How can a small protein grip a site that combines hydrogen-bonding strand backbones, greasy side chains and charges of both signs? That is the problem posed by this glycosyltransferase family 2 protein from Hymenobacter. All structures and binding effects here are model predictions, not experimental findings.

Target sequence: MSPRVSVLVPVYNVEAYIQETLRSLLNQTYQDFEIVVVNDRSTDQTAERIAELNDPRIHLYTNEVNLGRAGTDNYGMTLVRGELVAKMDGDDLCHPERLAKQVAFLDAHPEVDIVGSWVQCFGPGRCCLSTLPTPTIPGP

Starting minibinder: RFDMLMRHDRDEALLDIDVDDDGRVRFSFSDEPFTVERLGPNMYRLTSSRGTRTVVFAPRPRQ

Predicted starting complex, target first:
Amino acid sequence: MSPRVSVLVPVYNVEAYIQETLRSLLNQTYQDFEIVVVNDRSTDQTAERIAELNDPRIHLYTNEVNLGRAGTDNYGMTLVRGELVAKMDGDDLCHPERLAKQVAFLDAHPEVDIVGSWVQCFGPGRCCLSTLPTPTIPGP
Amino acid sequence: RFDMLMRHDRDEALLDIDVDDDGRVRFSFSDEPFTVERLGPNMYRLTSSRGTRTVVFAPRPRQ
């Protein structure tokens, strides 16, 4: 069974941040997702820190050569299985309701292909998410 | 920071959205020419050889 959402997380030398990053995804109120982590051959403990979480939704892949950010993103896009794709940096935090609100928005508005929102995080579990606008063409 | 969710369609190139210091939104694809039409303050239409995509995003918070 394929998850509805794939969250693409490219990582390079983020050992200090990656566990909090991934936990913010694992704590989402929306549950039907996978995390596709693509490691661009980190030279620190990034891969080990990811493996310590031992969560079945986390899928770790490592590039065969260093590809850089764009190459890592492109390789990750070949690995995702979800109908919907989100991207997240390996050193940031995700609002607990990000996926739930964004999925609901796309489901309610089949004419919209991509939805974006601003988020500001003050620490673990403390983020503000911008309200999504109505997807109509506003007049002047 | 700007978070997005997109519908995945086969071999779709990664869409990257960036916002400069003036609050202007920039769209980029890795390998595909496209055009951008602004449909409203928070709505854009991207057109490429693969078709069109409609993008909606929340306005930038003031605080």

Each design makes replacements in the template, the best binder so far. Residues numbered up to 63 below are the binder's; higher numbers are the target's.

F2 lies against G116 and W118, V55 against I114, and P61 against W118. Are F2W, V55N and P61I a help, a hindrance or neither? A predicted hindrance. W2 adds S117 and I61 adds S130 and T131, but A58 loses its hydrogen bond to W118. Polar N55 may also suit greasy I114 poorly.

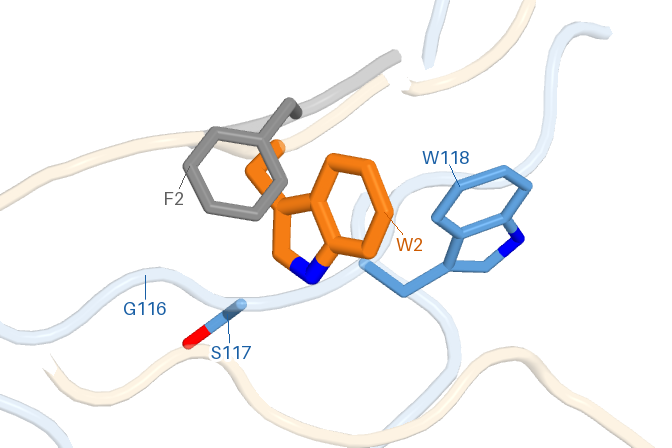
F2W beside target G116, S117 and W118, with the old side chain gray, the new one orange and target residues blue. Each close-up shows one of several predicted models, with close polar atoms joined by dashes; the discussion ignores those that don't recur across predictions.

F57 touches G116, while A58 touches S130 and L132 and hydrogen-bonds to G116 and W118. Do F57Y and A58F favour or disfavour binding? They favour predicted binding and enter the template. Y57 spans G116 to W118. F58 nestles among F105, V115, T131, P133 and P138, pairing its backbone with G116 and W118. Its ring plausibly fills a hydrophobic hollow, though either replacement could contribute.

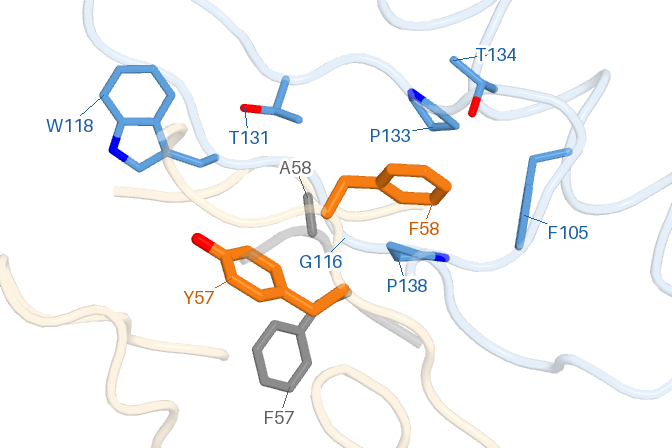
A58F and F57Y among target F105, G116, W118, P133 and P138.

R1 forms a salt bridge with D92, the M4 backbone hydrogen-bonds to R98, and V55 touches I114. Would R1E, M4V and V55F be a step backward? No, the prediction is more like standing still, and the template stays. E1 faces D92 with like charge but retains backbone pairing with V119, V4 keeps the R98 bond, and F55 adds V115 and G116. Gains and losses may cancel.

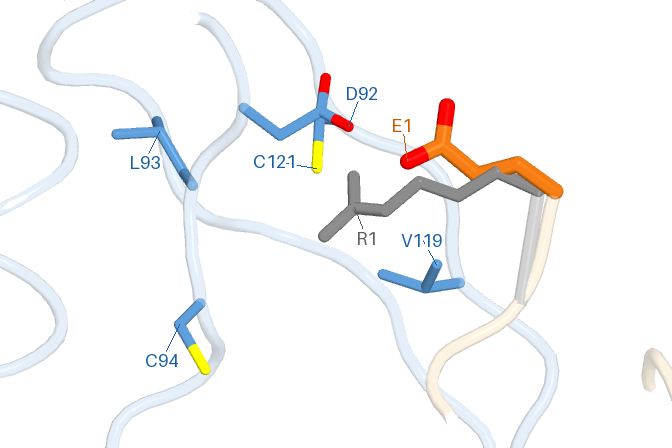
R1E near target D92, L93 and V119.

Loop residue D31 grazes N74, and R60 rests on W118. What is the verdict on D31S and R60L? A large predicted hindrance. S31 still grazes N74 and L60 adds Q120, but F58 and P59 lose their hold on T131, and N42 its bond to G139. The cost may lie with these disturbed neighbours.

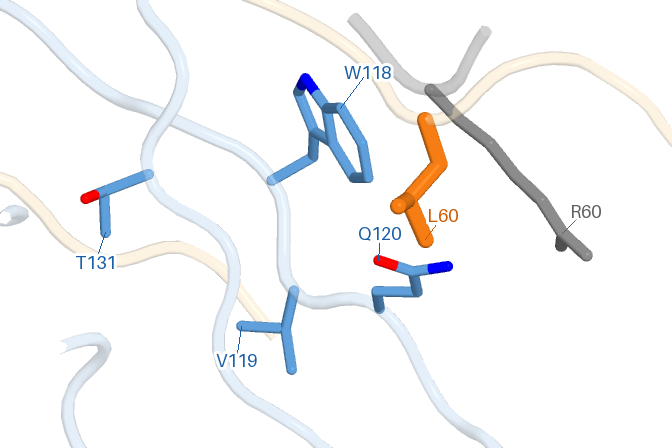
R60L near target W118, Q120 and T131.

Loop residue L14 meets D73, M77 and K87, and R53 meets D113. Do L14P and R53Q favour binding or disfavour it? Neither, in the model, so they are not kept. P14 retains M77 and K87, and Q53 retains D113, perhaps preserving enough of the interface.

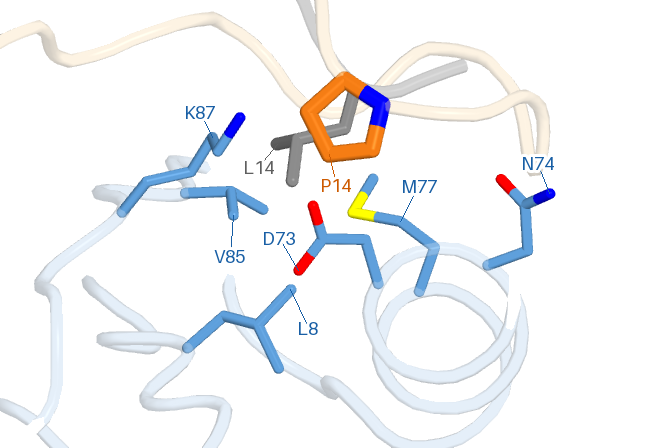
L14P beside target D73, M77 and K87.

With L14 on that same patch and P61 on W118, would L14F and P61F be a step backward? Yes, predicted binding worsens sharply. F14 finds no new partners, while F61 leaves W118 and only brushes P135. P41 loses P140 too, suggesting that extra bulk unsettles the fit.

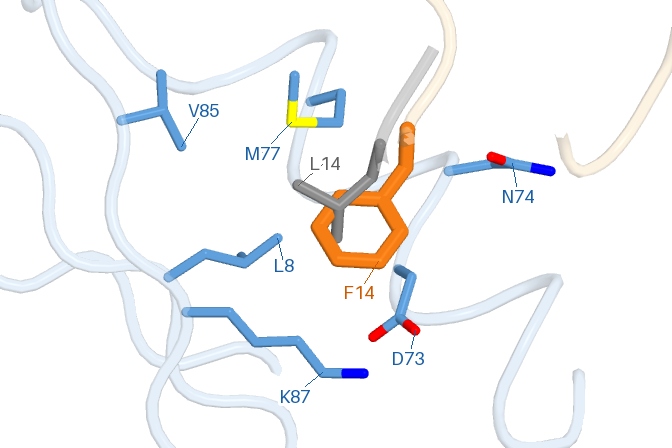
L14F beside target D73, M77 and K87.

R1 pairs with D92, M4 bonds to R98, and loop residue H8 touches V80, E83 and V85. Do R1E, M4V and H8N help, hinder or neither? They are predicted to help, and all three join the template. E1 and V4 keep their backbone bonds, while N8 gives up V80 and hydrogen-bonds to the G82 backbone. Its small amide may suit this loop, though the earlier neutral design with R1E and M4V also carried V55F, so N8 is not isolated.

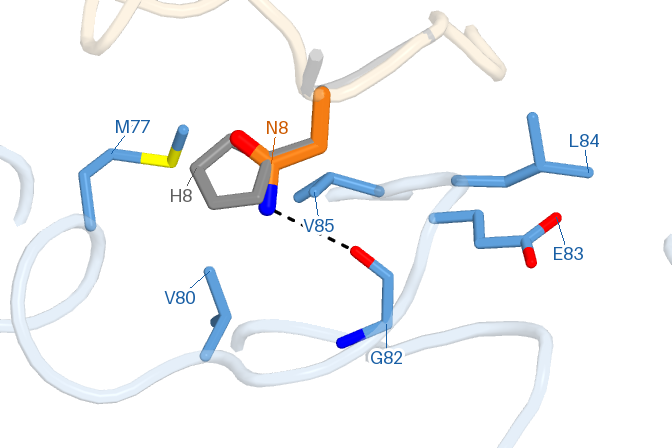
H8N near target V80, G82, E83 and V85.

D3 makes a salt bridge with R98, and F58 sits by F105, V115 and P133. How do D3Y and F58L affect binding? They strongly disfavour it in the model. Y3 touches R98, V119 and F122 without the charge pairing. L58 shifts to S117 and L132 and loses backbone pairing with W118. Either loss could be responsible.

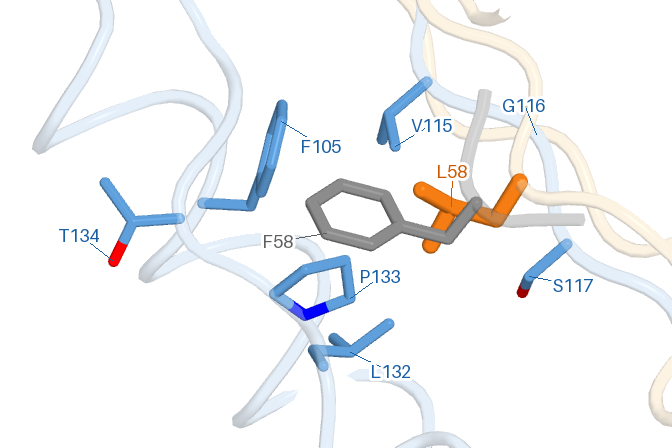
F58L among target F105, V115, S117 and L132.

E1 sits near the like-charged D92, and V55 on I114. Would E1K and V55M set the binder back? Yes, computed binding worsens. K1 gains salt bridges with D89 and D92, and M55 keeps I114, but F2 loses W118 and L15 loses I114. Lost packing may outweigh the new charge pairs.

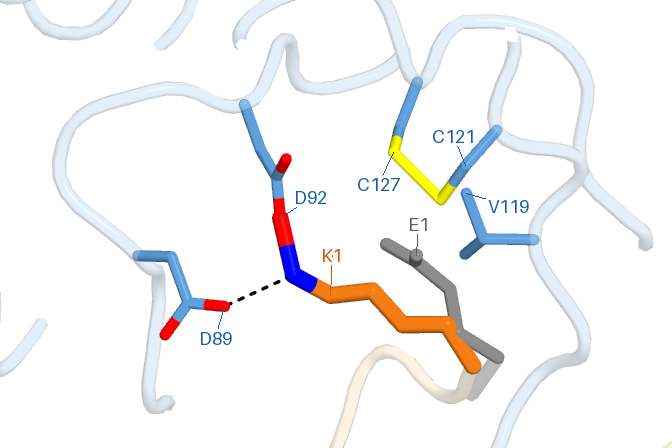
E1K near target D89, D92 and V119.

M6 touches I114 and pairs its backbone with V85, while R60 leans on W118. Are M6L and R60Y a help or a hindrance? A hindrance, the model says. Those contacts survive and L6 adds packing against V85, so the contacts do not explain the result.

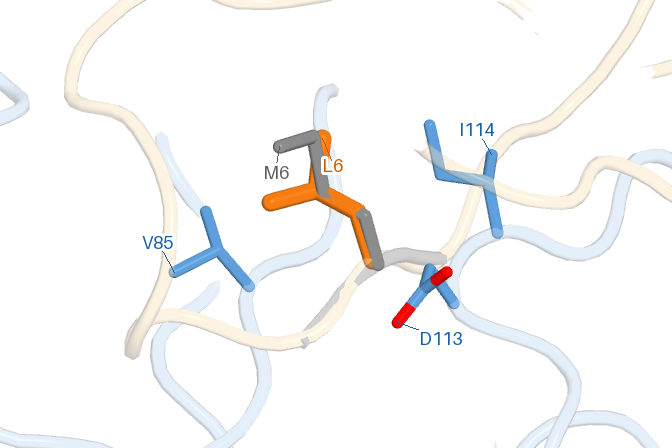
M6L beside target V85, D113 and I114.

L14 covers M77, V85 and K87, and V55 covers I114. Do L14K and V55D favour or disfavour binding? They are predicted to disfavour it greatly. K14 has no lasting contact, and D55, despite making backbone bonds, puts negative charge beside D113. Both charges probably suit these greasy spots badly, each having a like-charged neighbour.

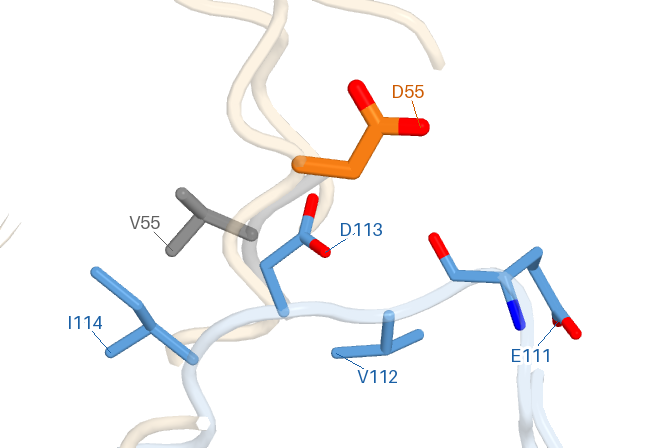
V55D near target V112, D113 and I114.

L14 has those same partners, while D16 makes no stable target contact. Would L14P and D16E be a step backward? No, a predicted step forward, and the template takes both. P14 rests on V85 and K87, and E16 forms a salt bridge with K87. Glutamate's extra reach is a likely reason, since L14P brings no gain alongside R53Q, although D16E is never tested alone.

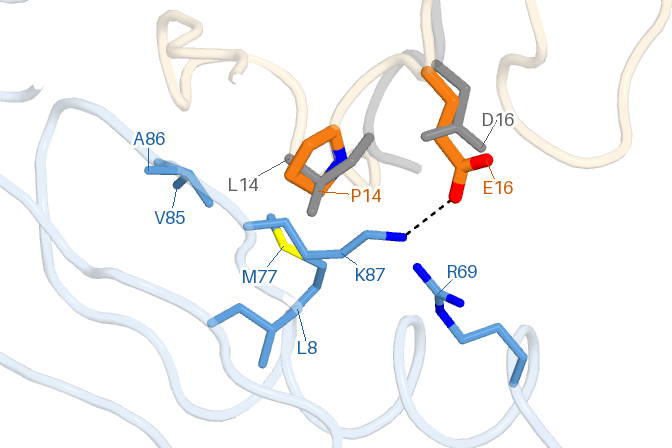
L14P and D16E beside target M77, V85 and K87.

M6 lies on I114, and Y57 on G116. What is the verdict on M6Y and Y57R? A major hindrance to modelled binding. Y6 spreads onto M77, V85 and K87, and R57 moves to W118, but F58 loses its backbone pairing with W118. The new side chains may strain the strand alignment.

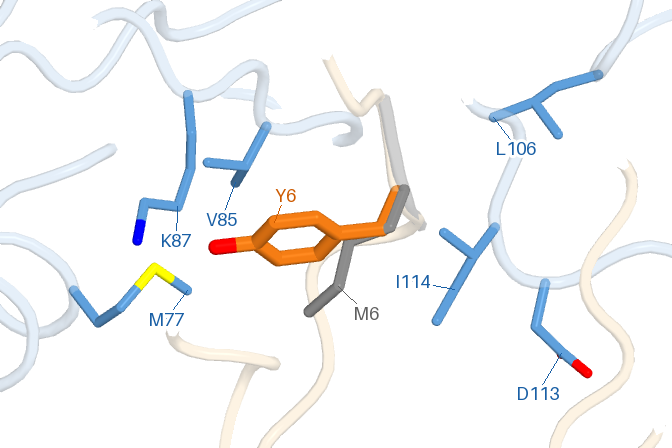
M6Y among target M77, V85, K87 and I114.

D3 pairs with R98, and V56 fits among F105, V112, I137 and P138. Is binding favoured or disfavoured by D3W and V56L? Heavily disfavoured, by prediction. W3 gains partners including C94, H95 and L129 but forfeits the salt bridge, and L56 trades I137 and P138 for P135. Broader contact apparently cannot make up for these losses.

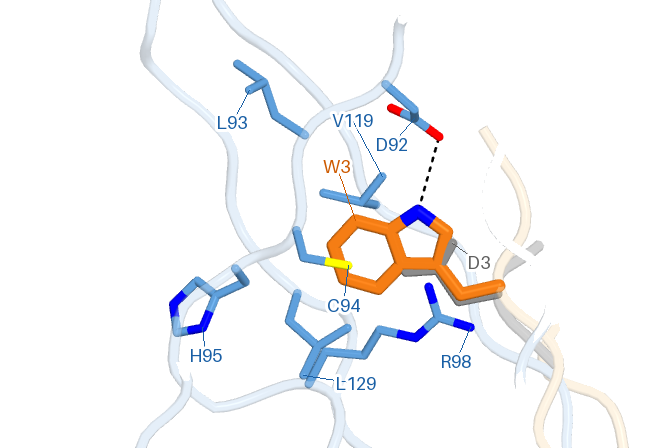
D3W among target C94, H95, R98 and L129.

E1 pairs with the V119 backbone, D3 with the charge of R98, and R7 hydrogen-bonds to the backbones of L106, H109 and V112. Would E1I, D3N and R7M be a step backward? Yes, predicted binding falls steeply. I1 loses its backbone pairing, N3 makes hydrogen bonds but no salt bridge, and M7 cannot supply arginine's three side-chain links. Any of these may matter.

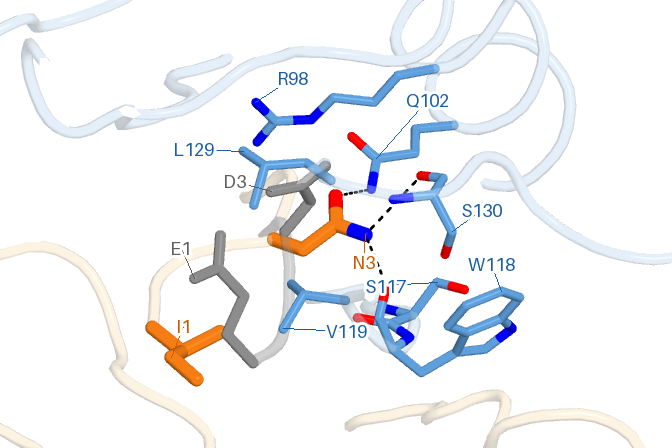
D3N and E1I near target R98, Q102, V119 and S130.

V55 contacts I114, and Y57 contacts G116. Are V55F and Y57L a help, a hindrance or neither? A severe predicted hindrance. F55 adds V115 and G116, and L57 adds W118, while P14 loses K87 and P41 loses P140. Because V55F also appears in a neutral design, Y57L or the combination is the likelier cause.

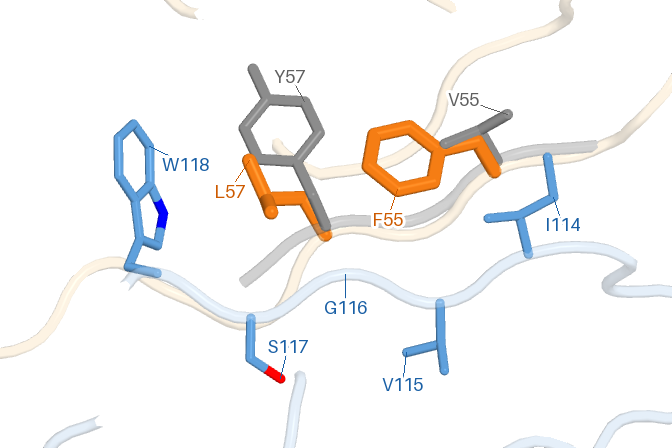
V55F and Y57L along target I114, V115, G116 and W118.

The best design overall carries R1E, M4V, H8N, L14P, D16E, F57Y and A58F. It is predicted to bind far better than the starting minibinder, with a confidently modelled interface.

Its sequence: EFDVLMRNDRDEAPLEIDVDDDGRVRFSFSDEPFTVERLGPNMYRLTSSRGTRTVVYFPRPRQ

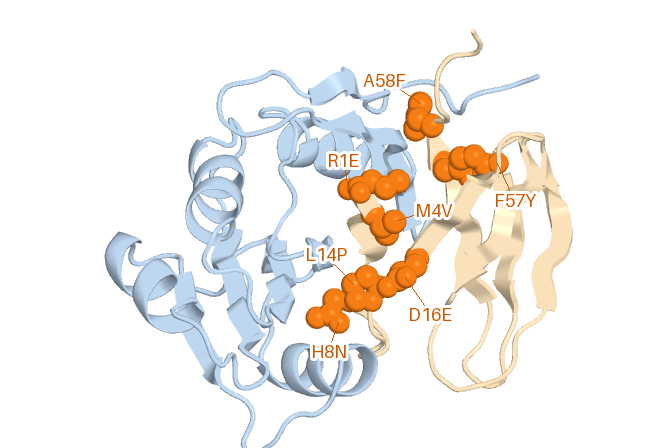
The whole final complex, with the target pale blue, the binder pale orange and side chains that differ from the start as orange spheres.

The predictions favour a binder whose two strands, at positions 1 to 7 and 53 to 58, pair with the target backbone between D113 and V119. Hydrophobic side chains support that pairing: L5 against L84, V103 and L106, compact V55 on I114, V56 by F105 and V112, and aromatic rings at 57 and 58, the latter reaching F105 and P133. Around them, the favoured polar groups are an acid at 3 for R98, arginine at 7 and a small amide at 8 for target backbone groups, and a long acid at 16 for K87. Position 1 tolerates losing its salt bridge.

Because the replacements come in groups, the cautions are inferences. The predictions argue against removing the acid at 3, shrinking the ring at 58, placing charge at 14 or 55, and replacing M6, Y57, R60 or P61 merely to gain contacts. They favour keeping backbone pairing and existing packing intact over adding bulk.